# Minibinder variants against the exodeoxyribonuclease VII small subunit

The target was the exodeoxyribonuclease VII small subunit from Fluviicoccus.

Target sequence: MSKAKTAPGFNDNFLILQRNAERLREEKDLDIDSLVPLVEESARAYQVCKARIEAVKQALEAHLQSGDSSENMTE

Starting binder sequence: PSKELREVTKELKDIYKILIEGAENATPLEPKPILRRIERVEEEAKKLSKKDRKKALLLARYAKAMLASQPEFVRNNREVLKKLQ

The predicted pose of the binder on its target:
């Protein structure tokens, strides 16, 4: 395999992290009751992204063990 | 909200901004200063009502978990991007 693919769900969950980071940057009056659901959503999204990055890393390492070098790939 | 709750909430918000932006941007973080801030929040949370203290401690627990996994998350992200070049 010349290139590892991003599994379904990474992009959606990464967007959640980006959106919630933006909310934290913009909202001056976020109270603790609003922070709880934002964090719970972000923690779930973070775990998905973490698991997918680890899976991609492991798939890429298995590919390199087969002797292929990584080369610049276009999608 | 009490002064104590506002201060705890603001510090938790600032901690989470750092953690989530670090994940968003694959930015390595220095864990000890952030852990000290989280621990300070846990101590300040003792001044809160029982209901608000539970929420603050829950948020501190999530922050510790994100912080603990942050170095591996950033390293793996950068390694994958490097190997795809």
């Amino acid at each position: 395999m010349s290139k590892a693919k991003t599994a379904p769900g990474f992009n959606d969950n990464f967007l959640i992290l980006q959106r919630n980071a933006e909310r934290l940057r913009e909202e001056k009056d976020l109270d603790i009751d609003s922070l709880v659901p934002l964090v719970e959503e972000s923690a779930r999204a973070y775990q998905v992204c973490k698991a997918r990055i680890e899976a991609v890393k492991q798939a890429l390492e298995a590919h390199l063990q087969s002797g292929d070098s990584s080369e610049n790939m276009t999608e | 909200p009490s002064k104590e709750l506002r201060e705890v909430t603001k510090e938790l918000k600032d901690i989470y901004k750092i953690l989530i932006e670090g994940a968003e941007n694959a930015t390595p973080l220095e864990p000890k200063p952030i852990l000290r801030r989280i621990e300070r929040v846990e101590e300040e949370a003792k001044k809160l009502s029982k209901k608000d203290r539970k929420k603050a401690l829950l948020l501190a627990r999530y922050a510790k978990a994100m912080l603990a996994s942050q170095p591996e998350f950033v390293r793996n992200n950068r390694e994958v991007l490097k190997k795809l070049q």

Every structure and every effect on binding described here was computed, not measured.

1. The first mutant made the edits K17Y, E21D and Y62L in the starting binder, our initial reference. On binder helix 1, K17 and E21 had rested against target R25, E21 through a salt bridge, while Y62 on helix 3 had covered target V39, E40 and A43. Predicted binding was reduced. The mutant could not be placed reliably on the target, so loss of the salt bridge or the aromatic packing was only a possible cause.

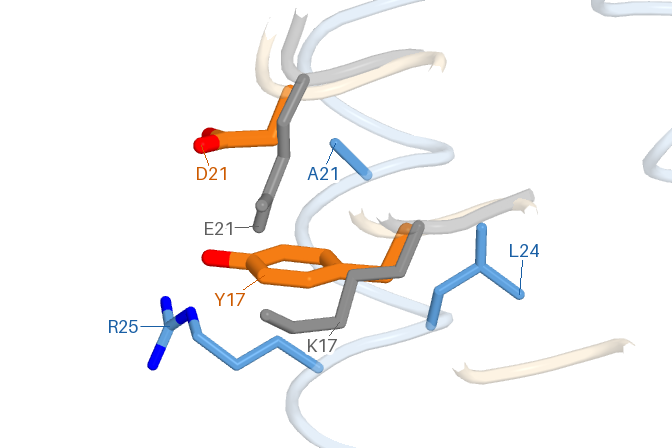
Binder edits K17Y and E21D near target A21, L24 and R25, with old side chains gray, new ones orange and target residues blue. Dashes in these pictures mark polar contacts in a single prediction; the text goes by what most predictions agree on, which may be fewer bonds.

2. E24Y replaced a helix 1 glutamate that touched target Q18 and paired with target R25. The mutant ranked about level with the reference and was set aside. The tyrosine reached target F14, L17, Q18 and A21, but this added packing may have been offset by the lost salt bridge or the cost of fitting a large ring.

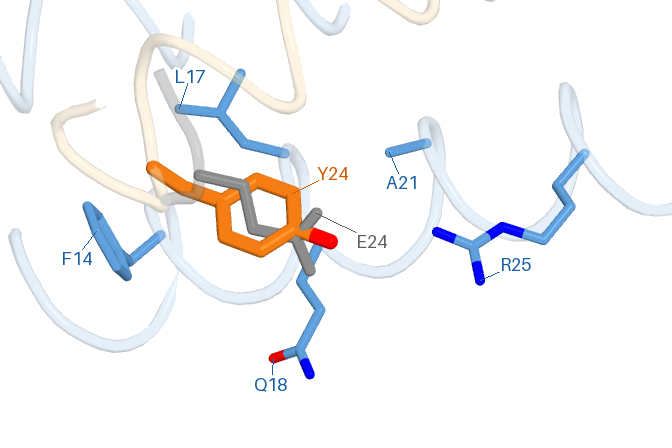
Binder edit E24Y with target F14, L17, Q18, A21 and R25.

3. E24I changed the same glutamate, the partner of target Q18 and R25, to isoleucine. The modelled interaction got much stronger, and this mutant became the reference. The isoleucine settled against target F14, L17 and Q18. This largely nonpolar patch apparently suited a compact hydrophobic side chain better than a charge or a tyrosine ring.

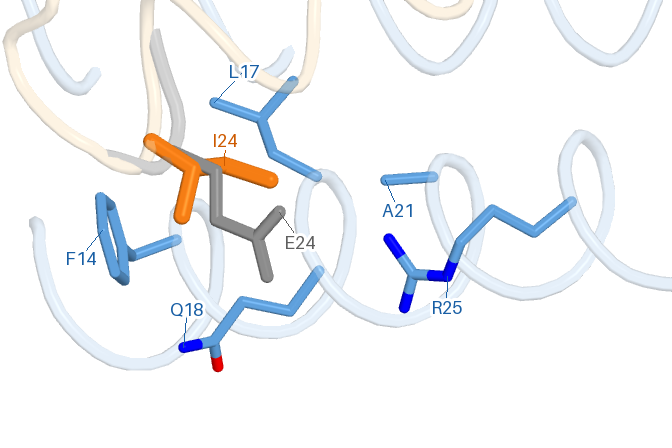
Binder edit E24I with target F14, L17, Q18, A21 and R25.

4. K13W, I24F and F73V came together. K13 on helix 1 had touched target L30 and hydrogen-bonded to the target backbone at E27. Binder I24 had met target F14, L17 and Q18, and F73 on helix 3 had spanned target Y46, C49 and K50. The mutant was far inferior by the score and was dropped. Both new rings found packing partners, but V73 reached only target K50, and the binder lost hydrogen bonds to target Y46 and K57. A loosened helix 3 was a plausible cause, though no edit was isolated.

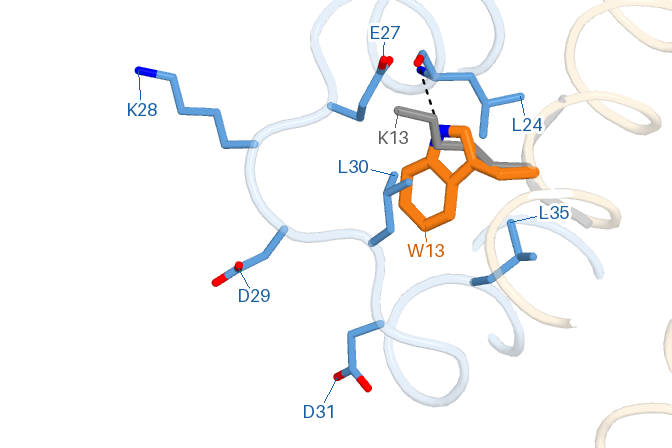
Binder edit K13W among target L24, E27, L30 and L35.

5. The next mutant combined I24V, at the target's F14 patch, with S69V and E79D on helix 3. Binder S69 had hydrogen-bonded to target Y46, and binder E79 had formed a salt bridge with target K57. It ranked far worse, so the reference stayed. V24 kept the same partners, V69 lay against target Y46 and K50 without the hydrogen bond, and D79 had no lasting contact. Binder N76 also lost its bond to K57, so missing polar interactions may have been responsible.

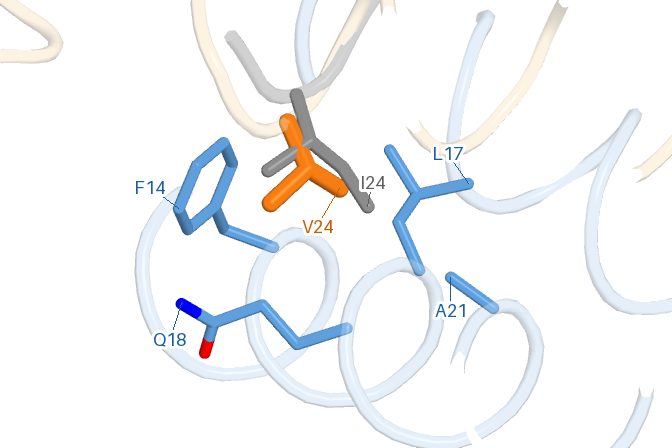
Binder edit I24V with target F14, L17, Q18 and A21.

6. E21D shortened the binder's salt-bridge partner for target R25. With it came A56V and L58A on helix 3, where A56 had only grazed target I32, and L58 target V36 and E40. Predicted binding was essentially unchanged, and the edits were not kept. D21 preserved the salt bridge, V56 still grazed I32, and A58 fell out of contact, suggesting that these two peripheral positions contributed little.

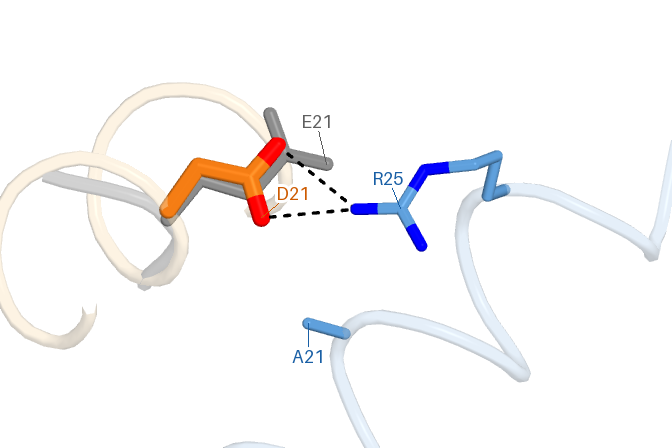
Binder edit E21D beside target A21 and R25.

7. I24V alone trimmed the isoleucine that lay against target F14, L17 and Q18. The mutant was comparable by the score, and isoleucine stayed. Valine, also branched and nonpolar, held the same partners. That pointed to S69V, E79D or both as the likely problem in mutant 5.

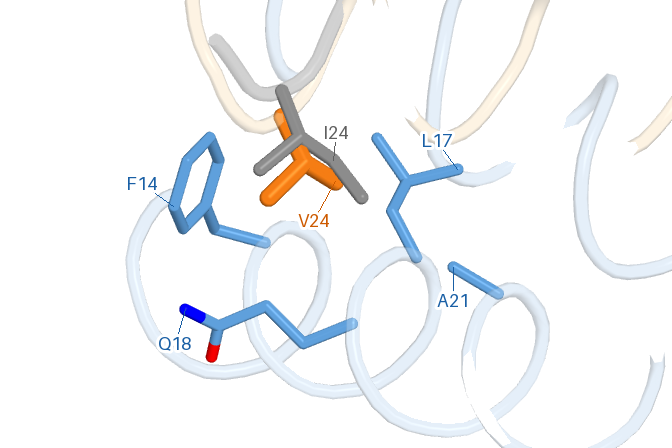
Binder edit I24V facing target F14, L17, Q18 and A21.

8. I24K put lysine in place of that isoleucine, again opposite target F14, L17 and Q18. The modelled interaction got much weaker, and the edit was discarded. No dependable bound arrangement emerged. Presumably the nonpolar patch could not compensate a charged group for losing its surrounding water.

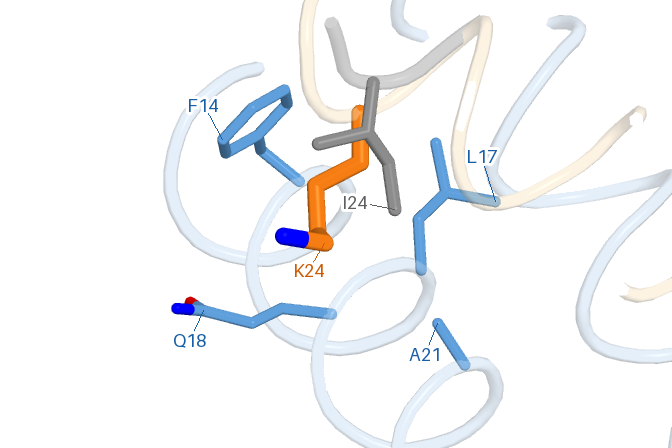
Binder edit I24K with target F14, L17, Q18 and A21.

9. N76I replaced a helix 3 asparagine that touched and hydrogen-bonded to target K57. This edit was expected to hurt and was left out. The isoleucine met target I53 and K57, but both the hydrogen bond and binder E79's salt bridge to K57 disappeared. That target lysine seemed better served by polar partners.

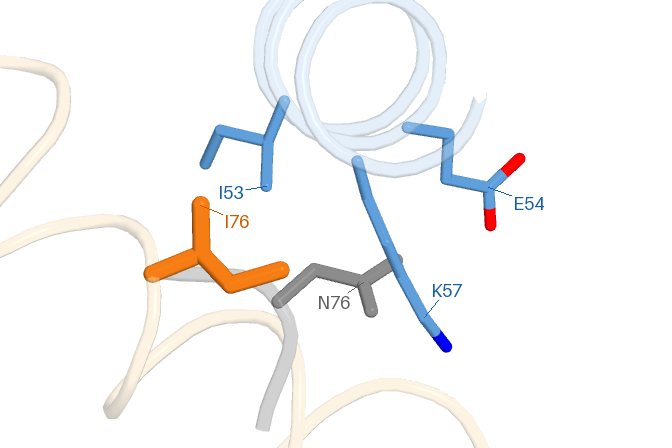
Binder edit N76I near target I53, E54 and K57.

10. I20K changed a helix 1 isoleucine nestled against target L17 and A21. Predicted binding was sharply reduced, leaving the reference in place. The complex was too uncertain to read contacts from, but placing a charge against nonpolar side chains was the likely cost.

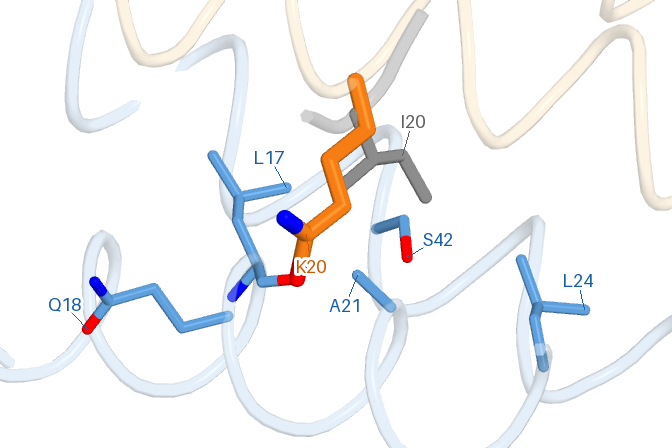
Binder edit I20K among target L17, Q18, A21, L24 and S42.

11. K83M replaced a lysine near the end of helix 3 that leaned on target L60. The mutant was superior by the score and became the reference. Methionine touched target L60 and E61. It probably suited the leucine by offering a similarly long, flexible chain without a charged tip.

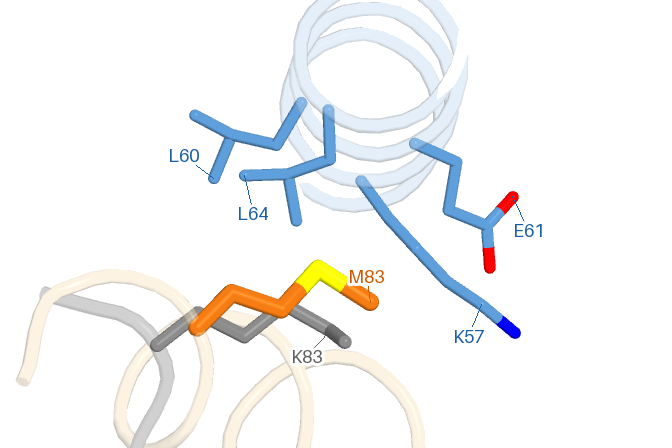
Binder edit K83M with target K57, L60, E61 and L64.

12. L59F enlarged a helix 3 leucine seated among target I32, L35, V36 and V39. The mutant ranked worse and was not carried forward. Phenylalanine kept those partners except I32, and binder Y62 lost contact with target E40. The flat ring likely fitted this hydrophobic surface less well than leucine did.

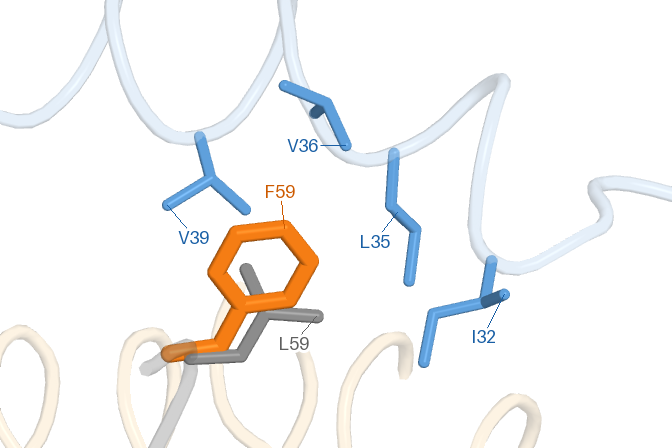
Binder edit L59F among target I32, L35, V36 and V39.

13. L5V, I24E and N76E were made together. L5, early in helix 1, had touched target I32, while I24 had covered the target's F14 patch and N76 had bonded to target K57. The modelled interaction became far weaker, and none of the edits was kept. There was no trustworthy placement to inspect. Reversing the helpful E24I edit was the natural suspect, though the others could have contributed.

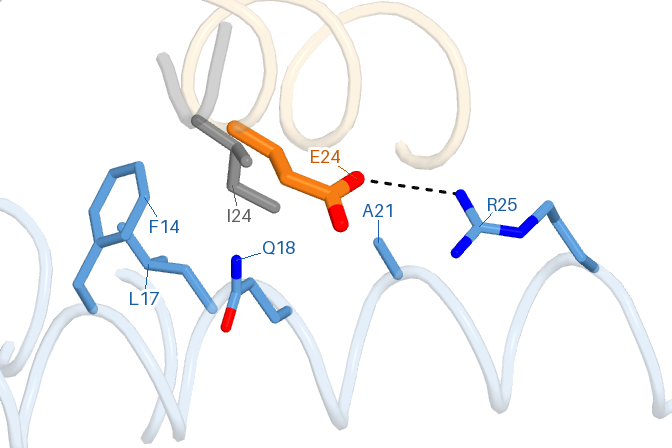
Binder edit I24E with target F14, L17, Q18, A21 and R25.

14. L5V by itself shortened the leucine beside target I32. Predicted binding stayed about the same, and the reference was retained. Valine only brushed I32, so this contact seemed dispensable, which shifted suspicion in mutant 13 toward I24E and N76E.

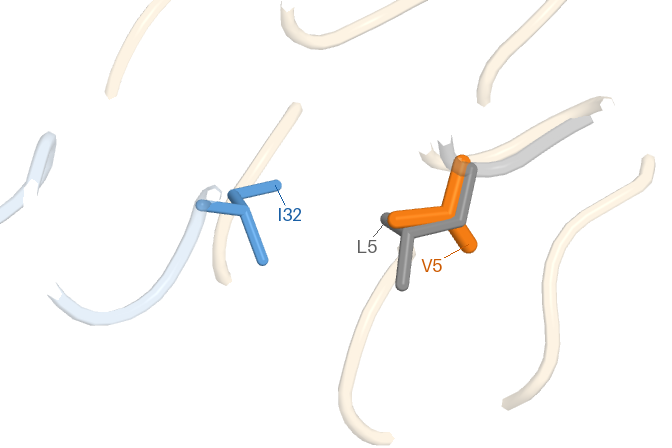
Binder edit L5V beside target I32.

15. The next edits were K13L, D52E and K55L. Binder K13 had touched target L24 and L30 and bonded to the backbone of target E27. On helix 3, D52 had skimmed target I32, while K55 had lain across target I32 and V36 and paired with target D33. The combination was expected to hurt considerably and was dropped. E52 remained peripheral, and both leucines made nonpolar contacts, but the backbone hydrogen bond and the salt bridge were gone. Either loss may have mattered.

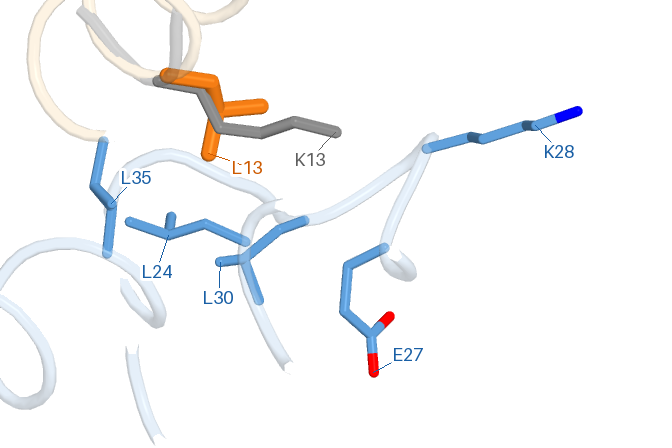
Binder edit K13L among target L24, E27, L30 and L35.

16. L58A, Y62W and L84I all lay on helix 3. L58 had been at the fringe of target V36 and E40, Y62 had covered target V39, E40 and A43, and L84 had met target L60. The mutant ranked alongside the reference without replacing it. A58 made no stable contact, W62 kept V39 and E40, and I84 kept L60. Similar chemistry at 62 and 84 probably preserved enough packing.

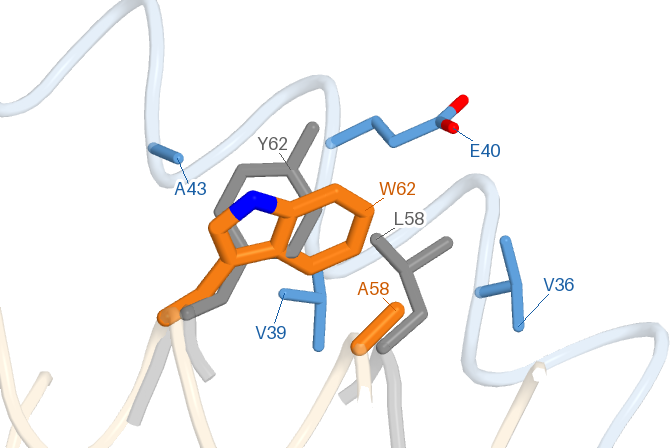
Binder edits Y62W and L58A with target V36, V39, E40 and A43.

17. K13Q and Y16F on helix 1 were combined with F73Y on helix 3. K13 had engaged target L24, E27 and L30, Y16 had touched target V39, and F73 had spanned target Y46, C49 and K50. Predicted binding was improved, making this mutant the reference. Q13 hydrogen-bonded to the target backbone at both L24 and E27, both rings kept their partners, and binder I20 gained contact with target S42. The added backbone bond may have helped, but the edits were not tested separately.

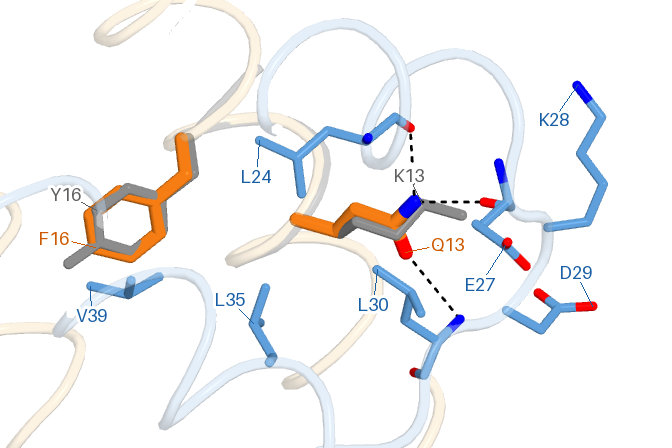
Binder edits K13Q and Y16F with target L24, E27, L30 and V39.

Mutant 17 was the best design overall. It carried K13Q, Y16F, E24I, F73Y and K83M, ranked far better than the start, and had a confidently predicted interface.

Final binder sequence: PSKELREVTKELQDIFKILIEGAINATPLEPKPILRRIERVEEEAKKLSKKDRKKALLLARYAKAMLASQPEYVRNNREVLKMLQ

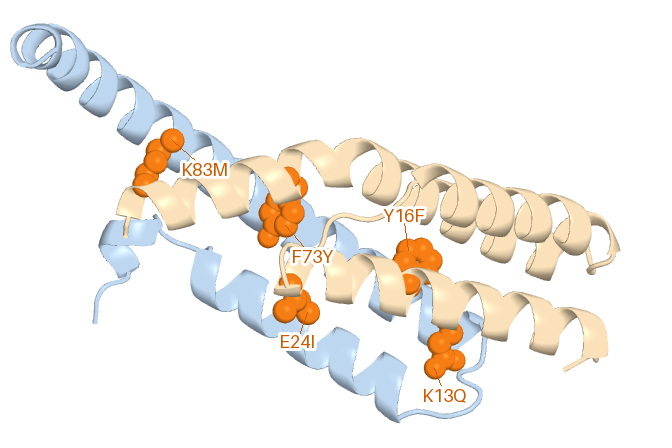
The whole final complex, with the target pale blue, the binder pale orange and side chains that differ from the start as orange spheres.

The predictions favored nonpolar side chains sized to the target's hydrophobic patches. On the binder, that meant isoleucine or valine at 24 against target F14 and L17, isoleucine at 20 against target L17 and A21, leucine at 59 against the target stretch from I32 to V39, and methionine at 83 against target L60. The best designs also kept aromatic rings at 16, 62 and 73, although the evidence there came only from combined edits.

Around that packing, the predictions favored polar partners, most directly asparagine at 76 for target K57. Combined edits also suggested glutamine at 13 for the target backbone, lysine at 55 for target D33, serine at 69 for target Y46 and glutamate at 79 for target K57. They argued against lysine at 20, either charge at 24, bulky rings at 24 or 59, and trading the hydrogen bonds and salt bridges around target E27, D33, Y46 and K57 for nonpolar contact alone.